Student: The target is a STAS domain-containing protein from Micrococcales: MGARHASGGVRVARQGSLWVMWGDIDFSVTHSVRDQLAATLDGRAKTVDLSRVTFMDSSGLHLILMDVTMETRPRLVGTPDAVLDLLEMSGALELVELIDEIPPAEAPERAPRTRFEPPPIVG

The starting design is an 87-residue minibinder: SGFWEELEKILKELVEEKYHKKIIDFAEELKEKAEKLDATLTVDSSDDGIVFFYIMKGNRPTIFVVPPSEKIDKKLEKIRKVLKAAN

The predicted pose of the binder on its target:
Amino acid sequence: MGARHASGGVRVARQGSLWVMWGDIDFSVTHSVRDQLAATLDGRAKTVDLSRVTFMDSSGLHLILMDVTMETRPRLVGTPDAVLDLLEMSGALELVELIDEIPPAEAPERAPRTRFEPPPIVG
Amino acid sequence: SGFWEELEKILKELVEEKYHKKIIDFAEELKEKAEKLDATLTVDSSDDGIVFFYIMKGNRPTIFVVPPSEKIDKKLEKIRKVLKAAN
């Protein structure tokens, strides 16, 4: 049945902080990308774009929740109804933040600009 | 080796003792369900002790997520309702 219909994928963007998923996310996809995605984890909340996902099973859900803690929730963009149902049935809905759009890339909080400005360039 | 040993390791290393019995009791319920379905039950965790249970039969995975929280009884009750409805 539909063996060629198992195509789906995951792409990493924004140096690991954004995961873009599409198509059918099942074990055939998740097992092939798990190590790559784990290598992107740095303890900060990640964003997962699910807007092009057509199907997801519990292995895909586990991938989304890979680095979840009670204090750090992945942000899920464009979550399809089937994934919402999966989150609710699994008991994971409270562990994610549902958002409609990919947030702008956050500039890291830099030290405030010093009171010193560079001197003017003098020829 | 296997499921119970892995669950005990997770609980000992990552989960406050006051939640252990409740999670173990729930795992026993899942084990009974998995046996009736001729399915495999496995367990994993987050770094801070959120417990993930997988019931696998063929290509049909089912996951249940149990955070170790003060509301664990309420959460387990909701999951038990889902588990009963899946009969």

Where do they meet?

Tutor: The binder lays its sheet against target helices bearing Ser58, His62, Leu65, Met89, Ser90 and Leu95, with backbone hydrogen bonds from its third strand to target Ser58 and Ser90. Its loops reach target Thr69 and Met70, and its third helix forms a salt bridge with target Glu94. All structures and binding effects here are model predictions, so experiments might show something different.

Student: Call the best design so far the template. How does it fare with the binder mutations Ser46→Phe, Tyr54→Thr and Thr62→His, one per strand?

Tutor: The calculation strongly disfavors this mutant. Binder Tyr54 originally hydrogen-bonds to target His62, while the other two positions only graze the target. Lost reach or added bulk could hurt, but no reliable complex emerges to show which.

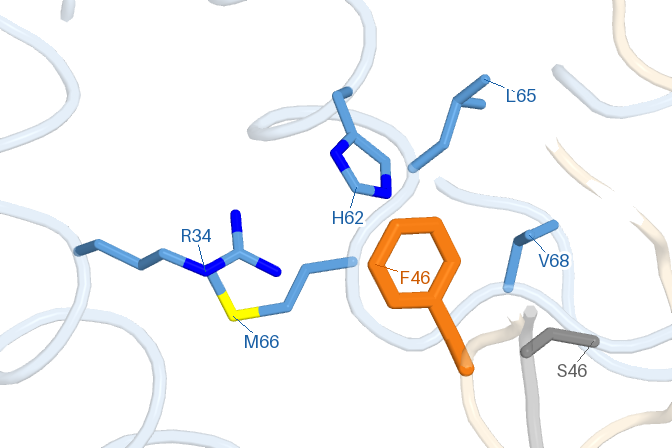
Ser46→Phe near target His62, Leu65 and Val68, with the old side chain gray, the new one orange and target residues blue. These views use one predicted model apiece and draw its polar contacts as dashes; the description keeps to bonds found in a majority of the models.

Student: What about Asp48→Ile in a loop, with Thr62→Arg?

Tutor: That pair is heavily disfavored, and its placement is uncertain. Binder Asp48 rests against target Thr69 and hydrogen-bonds to the backbone of target Met70. An isoleucine side chain cannot make that bond, though the arginine may also contribute.

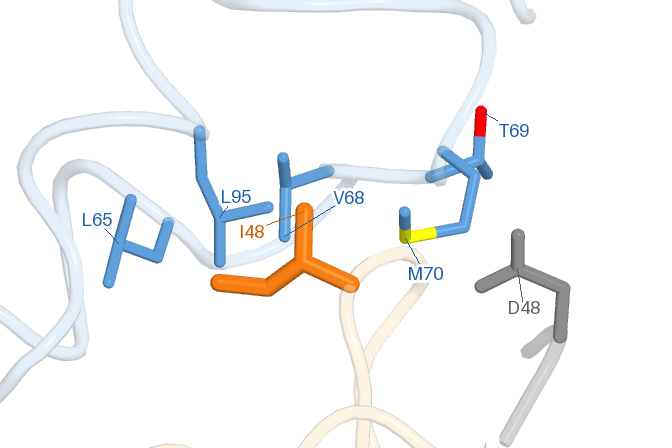
Asp48→Ile beside target Val68, Thr69 and Met70.

Student: And Asp48→Leu, with Phe52→Tyr and Phe64→Ile in the sheet?

Tutor: Also strongly disfavored, with no trustworthy arrangement. Leucine likewise lacks aspartate's hydrogen-bonding ability, and tyrosine adds a hydroxyl where binder Phe52 meets target His62 and Leu65. Binder Phe64 has little contact to lose.

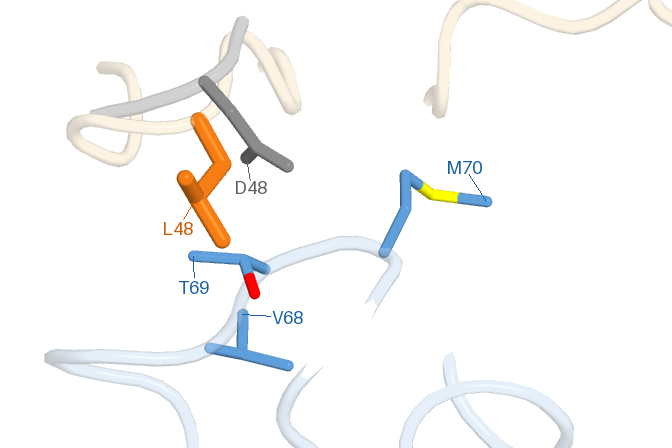
Asp48→Leu beside target Val68, Thr69 and Met70.

Student: How about Ile63→Leu in the third strand and Ile79→Leu in the third helix?

Tutor: The calculation strongly favors this mutant, which becomes the template. Binder residue 63 keeps its backbone bond to target Ser58, but its side chain now lies against target Leu61 and His62. Moving the branch away from the backbone may suit that patch. Binder Leu79 begins to brush target Met89, Ser90 and Gly91, so the credit may be shared.

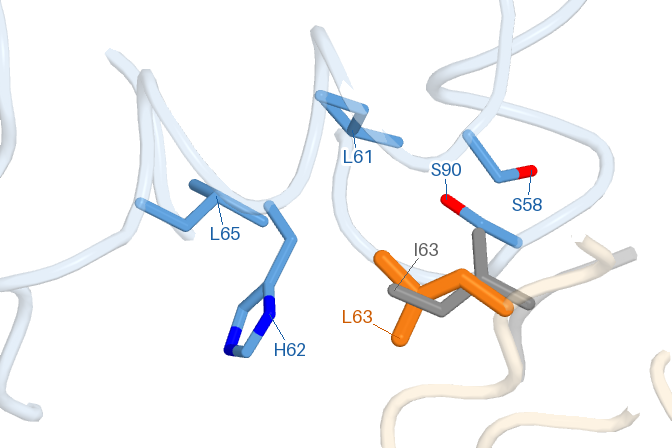
Ile63→Leu among target Ser58, Leu61 and His62.

Student: What do Ile50→Leu in the second strand and Leu79→Met do?

Tutor: They are disfavored. Binder residue 50 still meets target Thr69, Met70 and Leu95, and residue 79 remains peripheral. Binder Leu63 loses target His62 amid other shifts, but the contacts offer no clear explanation.

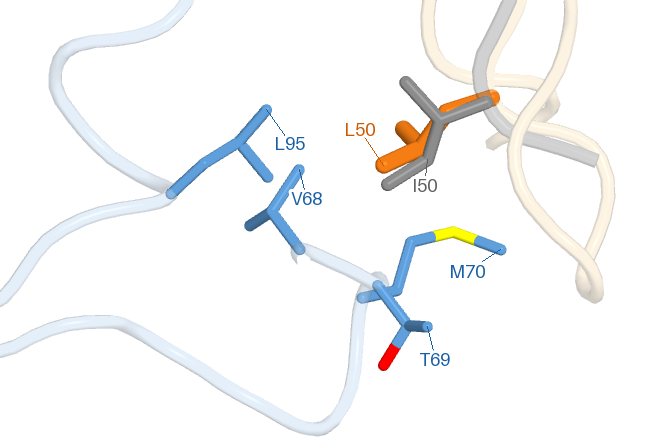
Ile50→Leu against target Thr69, Met70 and Leu95.

Student: Suppose Leu63→Gln comes with Lys75→Asn in the third helix?

Tutor: The mutant is disfavored by a wide margin and cannot be placed reliably. Glutamine brings a polar amide to the position facing target Leu61, while asparagine removes the charge that pairs with target Glu94. Either could be costly.

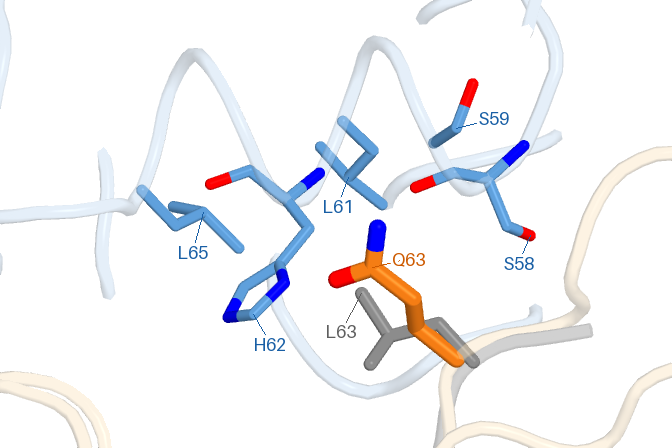
Leu63→Gln near target Ser58, Leu61 and His62.

Student: What happens with Asp48→Val, Phe52→Leu and Tyr54→Trp?

Tutor: They are strongly disfavored. Binder Val48 lets go of target Thr69 and Met70, and residue 52 shifts from target His62 to Leu95. The tryptophan still touches target His62, so the released loop seems a likelier cause.

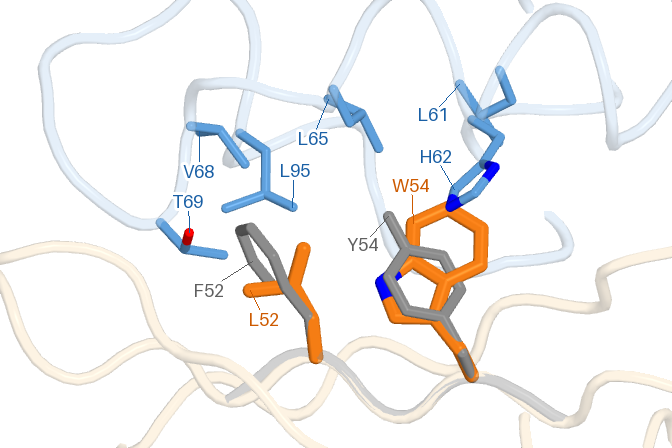
Tyr54→Trp and Phe52→Leu with target His62, Leu65 and Leu95.

Student: And Met56→Ile in the second strand, with Asn59→Leu in the following loop?

Tutor: The calculation heavily disfavors them and finds no dependable complex. Both original residues only skim target Phe27, so their contacts do not explain so large an effect.

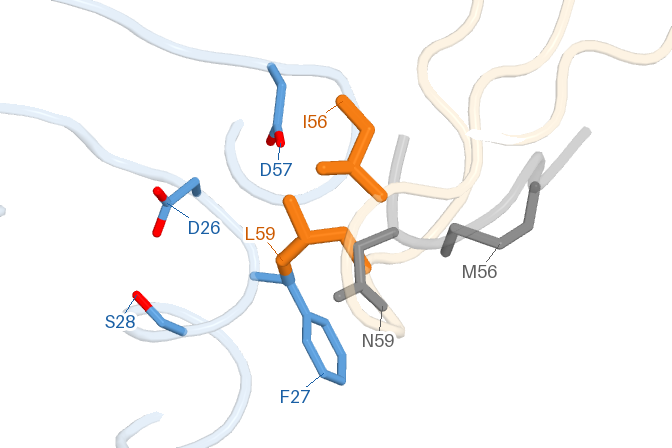
Asn59→Leu and Met56→Ile near target Phe27 and Asp57.

Student: What of Ser46→Asp and Tyr54→Ile, plus Lys78→Leu in the third helix?

Tutor: Strongly disfavored again, with the docking unresolved. The mutant gives up the ring against target His62 and a positive charge near target Glu88, while adding an acid near target Val68. Their effects cannot be separated.

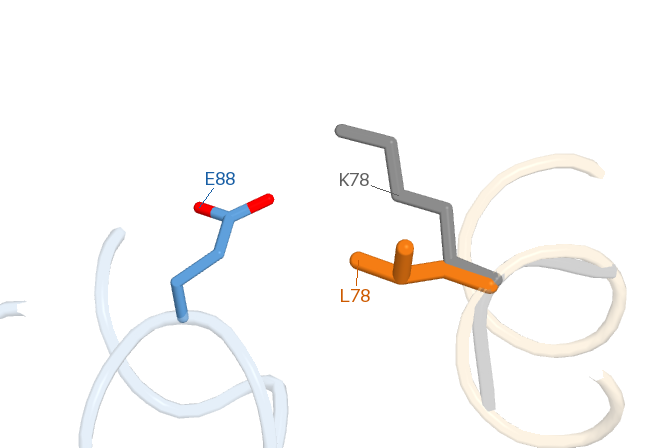
Lys78→Leu beside target Glu88.

Student: How do the loop mutations Asp38→Gly, Asp47→Lys and Pro67→Ile fare?

Tutor: They are favored, and all three enter the template. Binder residue 67 trades target Met70 for Glu94 and Leu95, and binder Leu63 gains a backbone bond to target Ser90. Replacing rigid proline may let the neighboring strand settle. However, binder Lys47 now grazes target Thr69, and Gly38 could act without any steady contact.

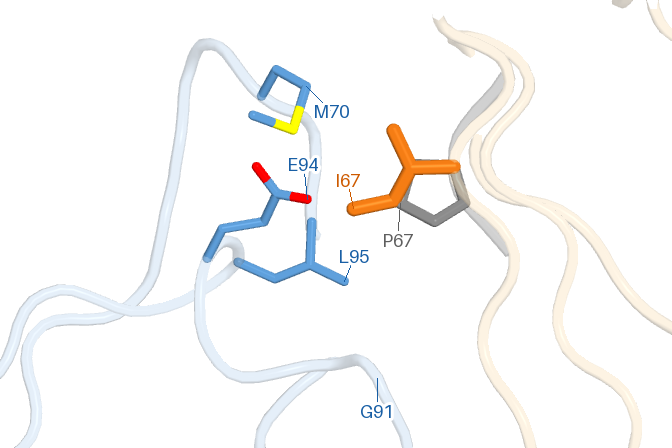
Pro67→Ile among target Met70, Glu94 and Leu95.

Student: What about Pro61→Arg in the third strand, with Ile67→Thr and Lys75→Asn?

Tutor: The calculation is about indifferent, so the template stays. Binder Arg61 reaches target Phe27 and makes a backbone bond to target Ser58, while binder residue 67 returns to target Met70. The salt bridge to target Glu94 disappears, so gains may offset losses.

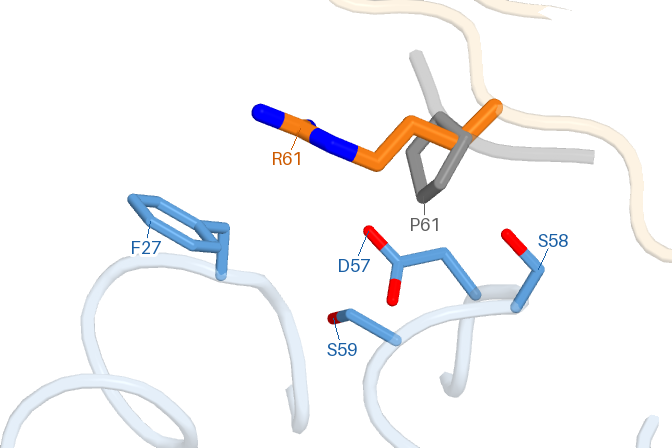
Pro61→Arg near target Phe27, Asp57 and Ser58.

Student: And Lys47→Leu and Pro61→Asn, with Val65→Phe in the third strand?

Tutor: This combination is disfavored. Yet binder Asn61 adds hydrogen bonds to target Asp57 and Ser58, and Phe65 spreads onto target Leu61, Leu65 and Leu95. Binder residue 47 stays marginal. Crowding or the cost of burying polar groups might outweigh the extra contacts.

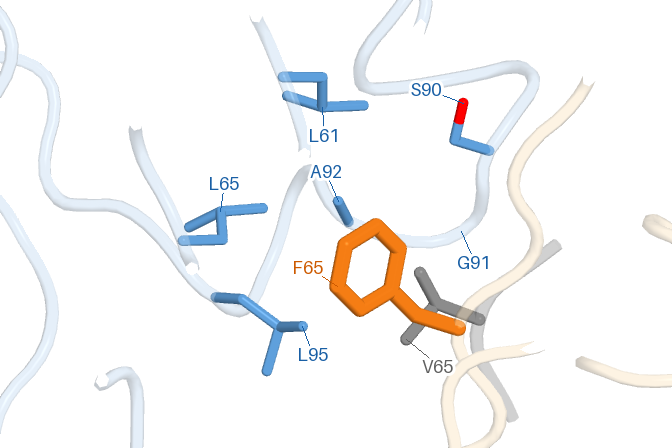
Val65→Phe among target Leu61, Leu65, Ser90 and Leu95.

Student: Where do Tyr54→Leu, Leu63→Ser and Lys78→Arg lead?

Tutor: To a strongly disfavored mutant with no credible placement. Serine is probably too small and polar to cover target Leu61. That fits the glutamine result at binder position 63, although neither mutation is tested alone.

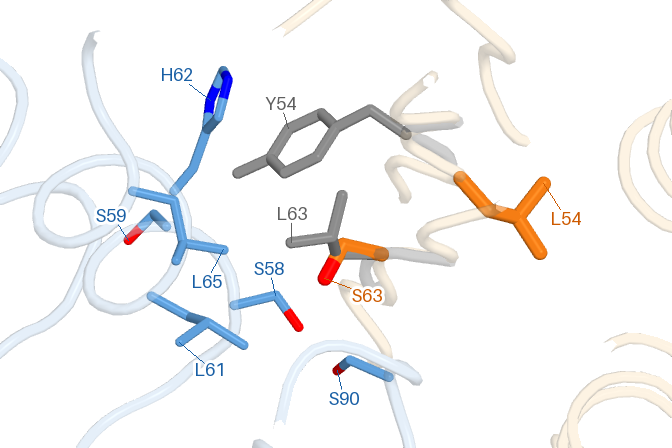
Leu63→Ser and Tyr54→Leu near target Leu61 and His62.

Student: What about Ile50→Val, Tyr54→Glu and Pro61→Ile?

Tutor: The calculation disfavors them. The shorter binder Val50 keeps target Leu95 but loses Thr69 and Met70, and the glutamate hardly reaches target His62. Binder Ile61 gains a backbone bond to target Ser58, while Leu63 loses its bond to target Ser90. Thinner packing is a plausible cause.

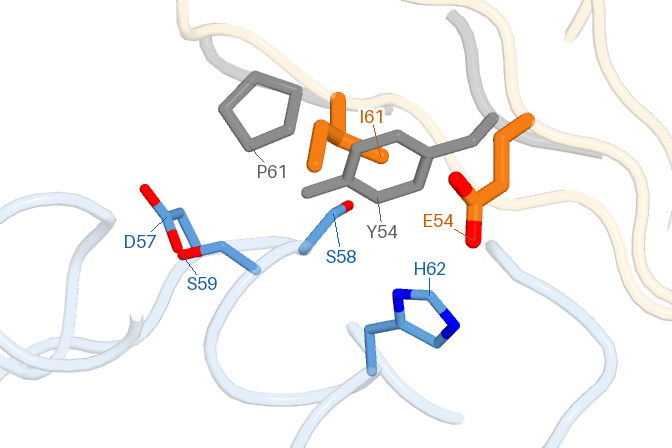
Pro61→Ile and Tyr54→Glu with target Ser58, Ser59 and His62.

Student: And Tyr54→Thr, with Ser69→Asp in a loop and Val82→Trp in the third helix?

Tutor: This mutant is favored and becomes the template. Binder Trp82 covers target Leu86 as well as Met89, as suits a broad hydrophobic ring. Binder Thr54 largely withdraws from target His62, which now hydrogen-bonds to binder Asp44. These gains may outweigh placing binder Asp69 near the similarly charged target Glu94. Evidently the tyrosine is dispensable here.

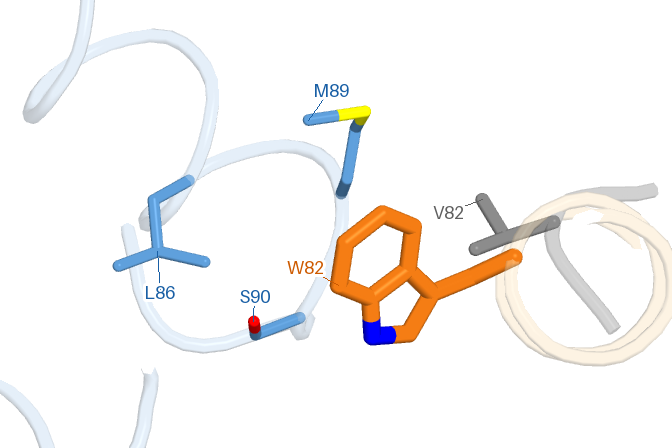
Val82→Trp beside target Leu86, Met89 and Ser90.

Student: How about Asp44→Gln in the first strand, with Asp48→Val and Leu79→Ser?

Tutor: They are heavily disfavored, leaving no convincing complex. The mutations replace the acids bonded to target His62 and Met70, along with a leucine now resting on target Ser90. Several supports probably fail together.

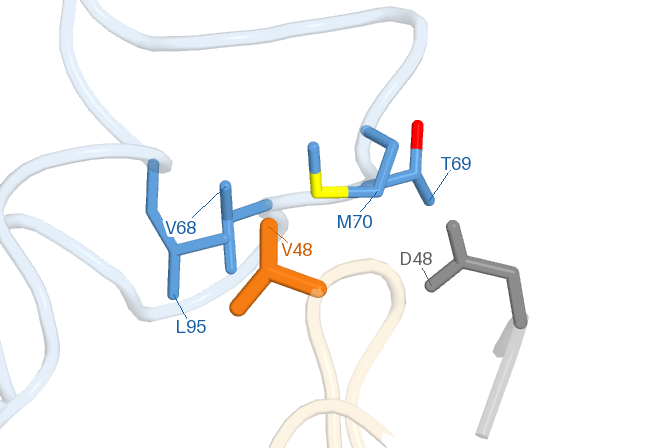
Asp48→Val near target Thr69 and Met70.

Student: What do Asn59→Leu and Phe64→Tyr change?

Tutor: The outcome is essentially level, and the template is kept. Binder residue 59 touches target Phe27 either way, and residue 64 only skims target Ser90. This tolerance casts suspicion on Met56→Ile in its earlier pairing with Asn59→Leu, though the template differs.

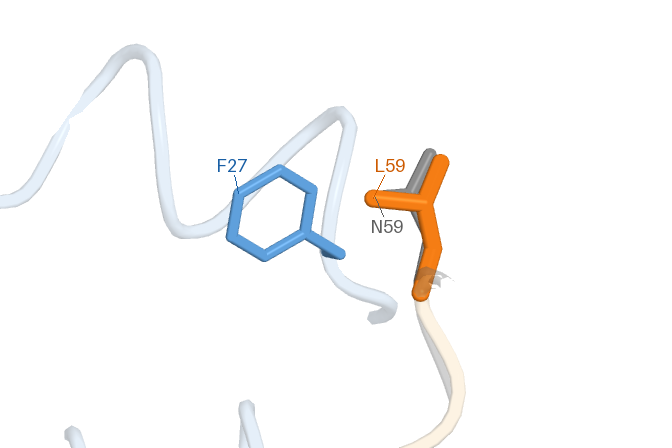
Asn59→Leu beside target Phe27.

Student: And Asp44→Thr, Leu63→Tyr and Lys75→Glu?

Tutor: The calculation disfavors that set. Binder Thr44 loses the bond to target His62, and Tyr63 keeps its packing but loses the backbone bond to target Ser90. The charge reversal breaks the salt bridge to target Glu94, although binder Lys71 takes it over. No single loss can be blamed.

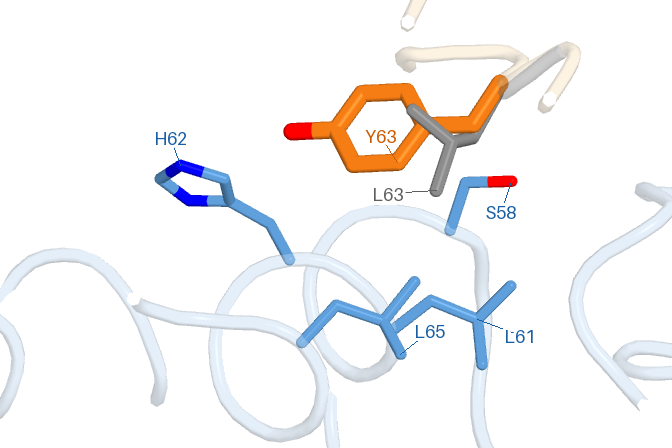
Leu63→Tyr among target Ser58, Leu61 and His62.

Student: What about Met56→Ile with Val65→Leu?

Tutor: That pair is disfavored. Binder Ile56 loses target Phe27, perhaps because it lacks methionine's flexible reach. Binder Leu65 keeps the backbone bond to target Ser90 but no longer rests on target Gly91. The bond from binder Asp44 to target His62 also goes, as does the contact of Trp82 with target Leu86.

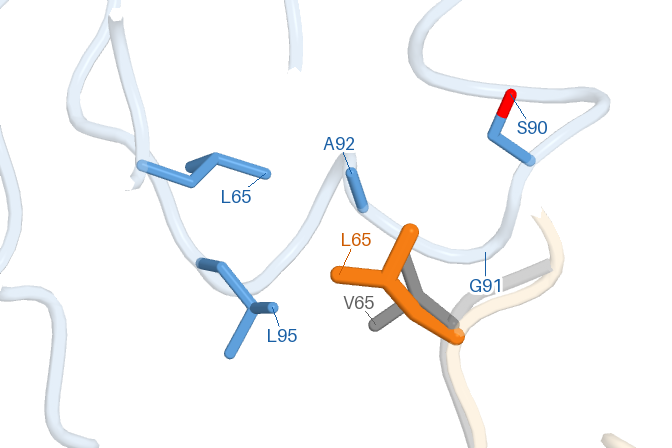
Val65→Leu near target Ser90, Gly91 and Ala92.

Student: Which design comes out best overall?

Tutor: The template carrying Asp38→Gly, Asp47→Lys, Tyr54→Thr, Ile63→Leu, Pro67→Ile, Ser69→Asp, Ile79→Leu and Val82→Trp. It is strongly favored over the start, and its interface is predicted with confidence.

Its sequence is: SGFWEELEKILKELVEEKYHKKIIDFAEELKEKAEKLGATLTVDSSKDGIVFFTIMKGNRPTLFVVIPDEKIDKKLEKLRKWLKAAN

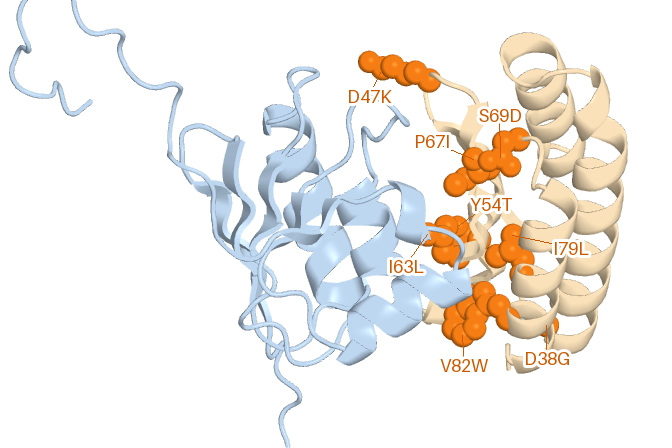
The final complex, with the target pale blue, the binder pale orange and side chains that differ from the start as orange spheres.

Student: So what does this target want from a binder?

Tutor: The predictions favor a strand whose backbone bonds to target Ser58 and Ser90, with moderately sized hydrophobic side chains: leucine at binder position 63 against target Leu61 and His62, and valine at 65 against target Ser90 through Ala92. Around it, they favor binder Ile50 and Ile67 beside target Leu95, Met56 reaching target Phe27, Leu79 on target Ser90, and Trp82 across target Leu86 and Met89.

The preferred polar partners are binder Asp48 for the backbone of target Met70, Asp44 for target His62, and Lys75 and Lys78 for target Glu94 and Glu88, respectively. Every mutant replacing binder Asp48 is strongly disfavored, whereas Lys75 can be lost in one combination without a clear penalty.

The predictions also argue against glutamine or serine at binder position 63, larger side chains at 65, and isoleucine at 56. Since the mutations all come in groups, these preferences are inferences, and extra contacts alone do not ensure stronger predicted binding.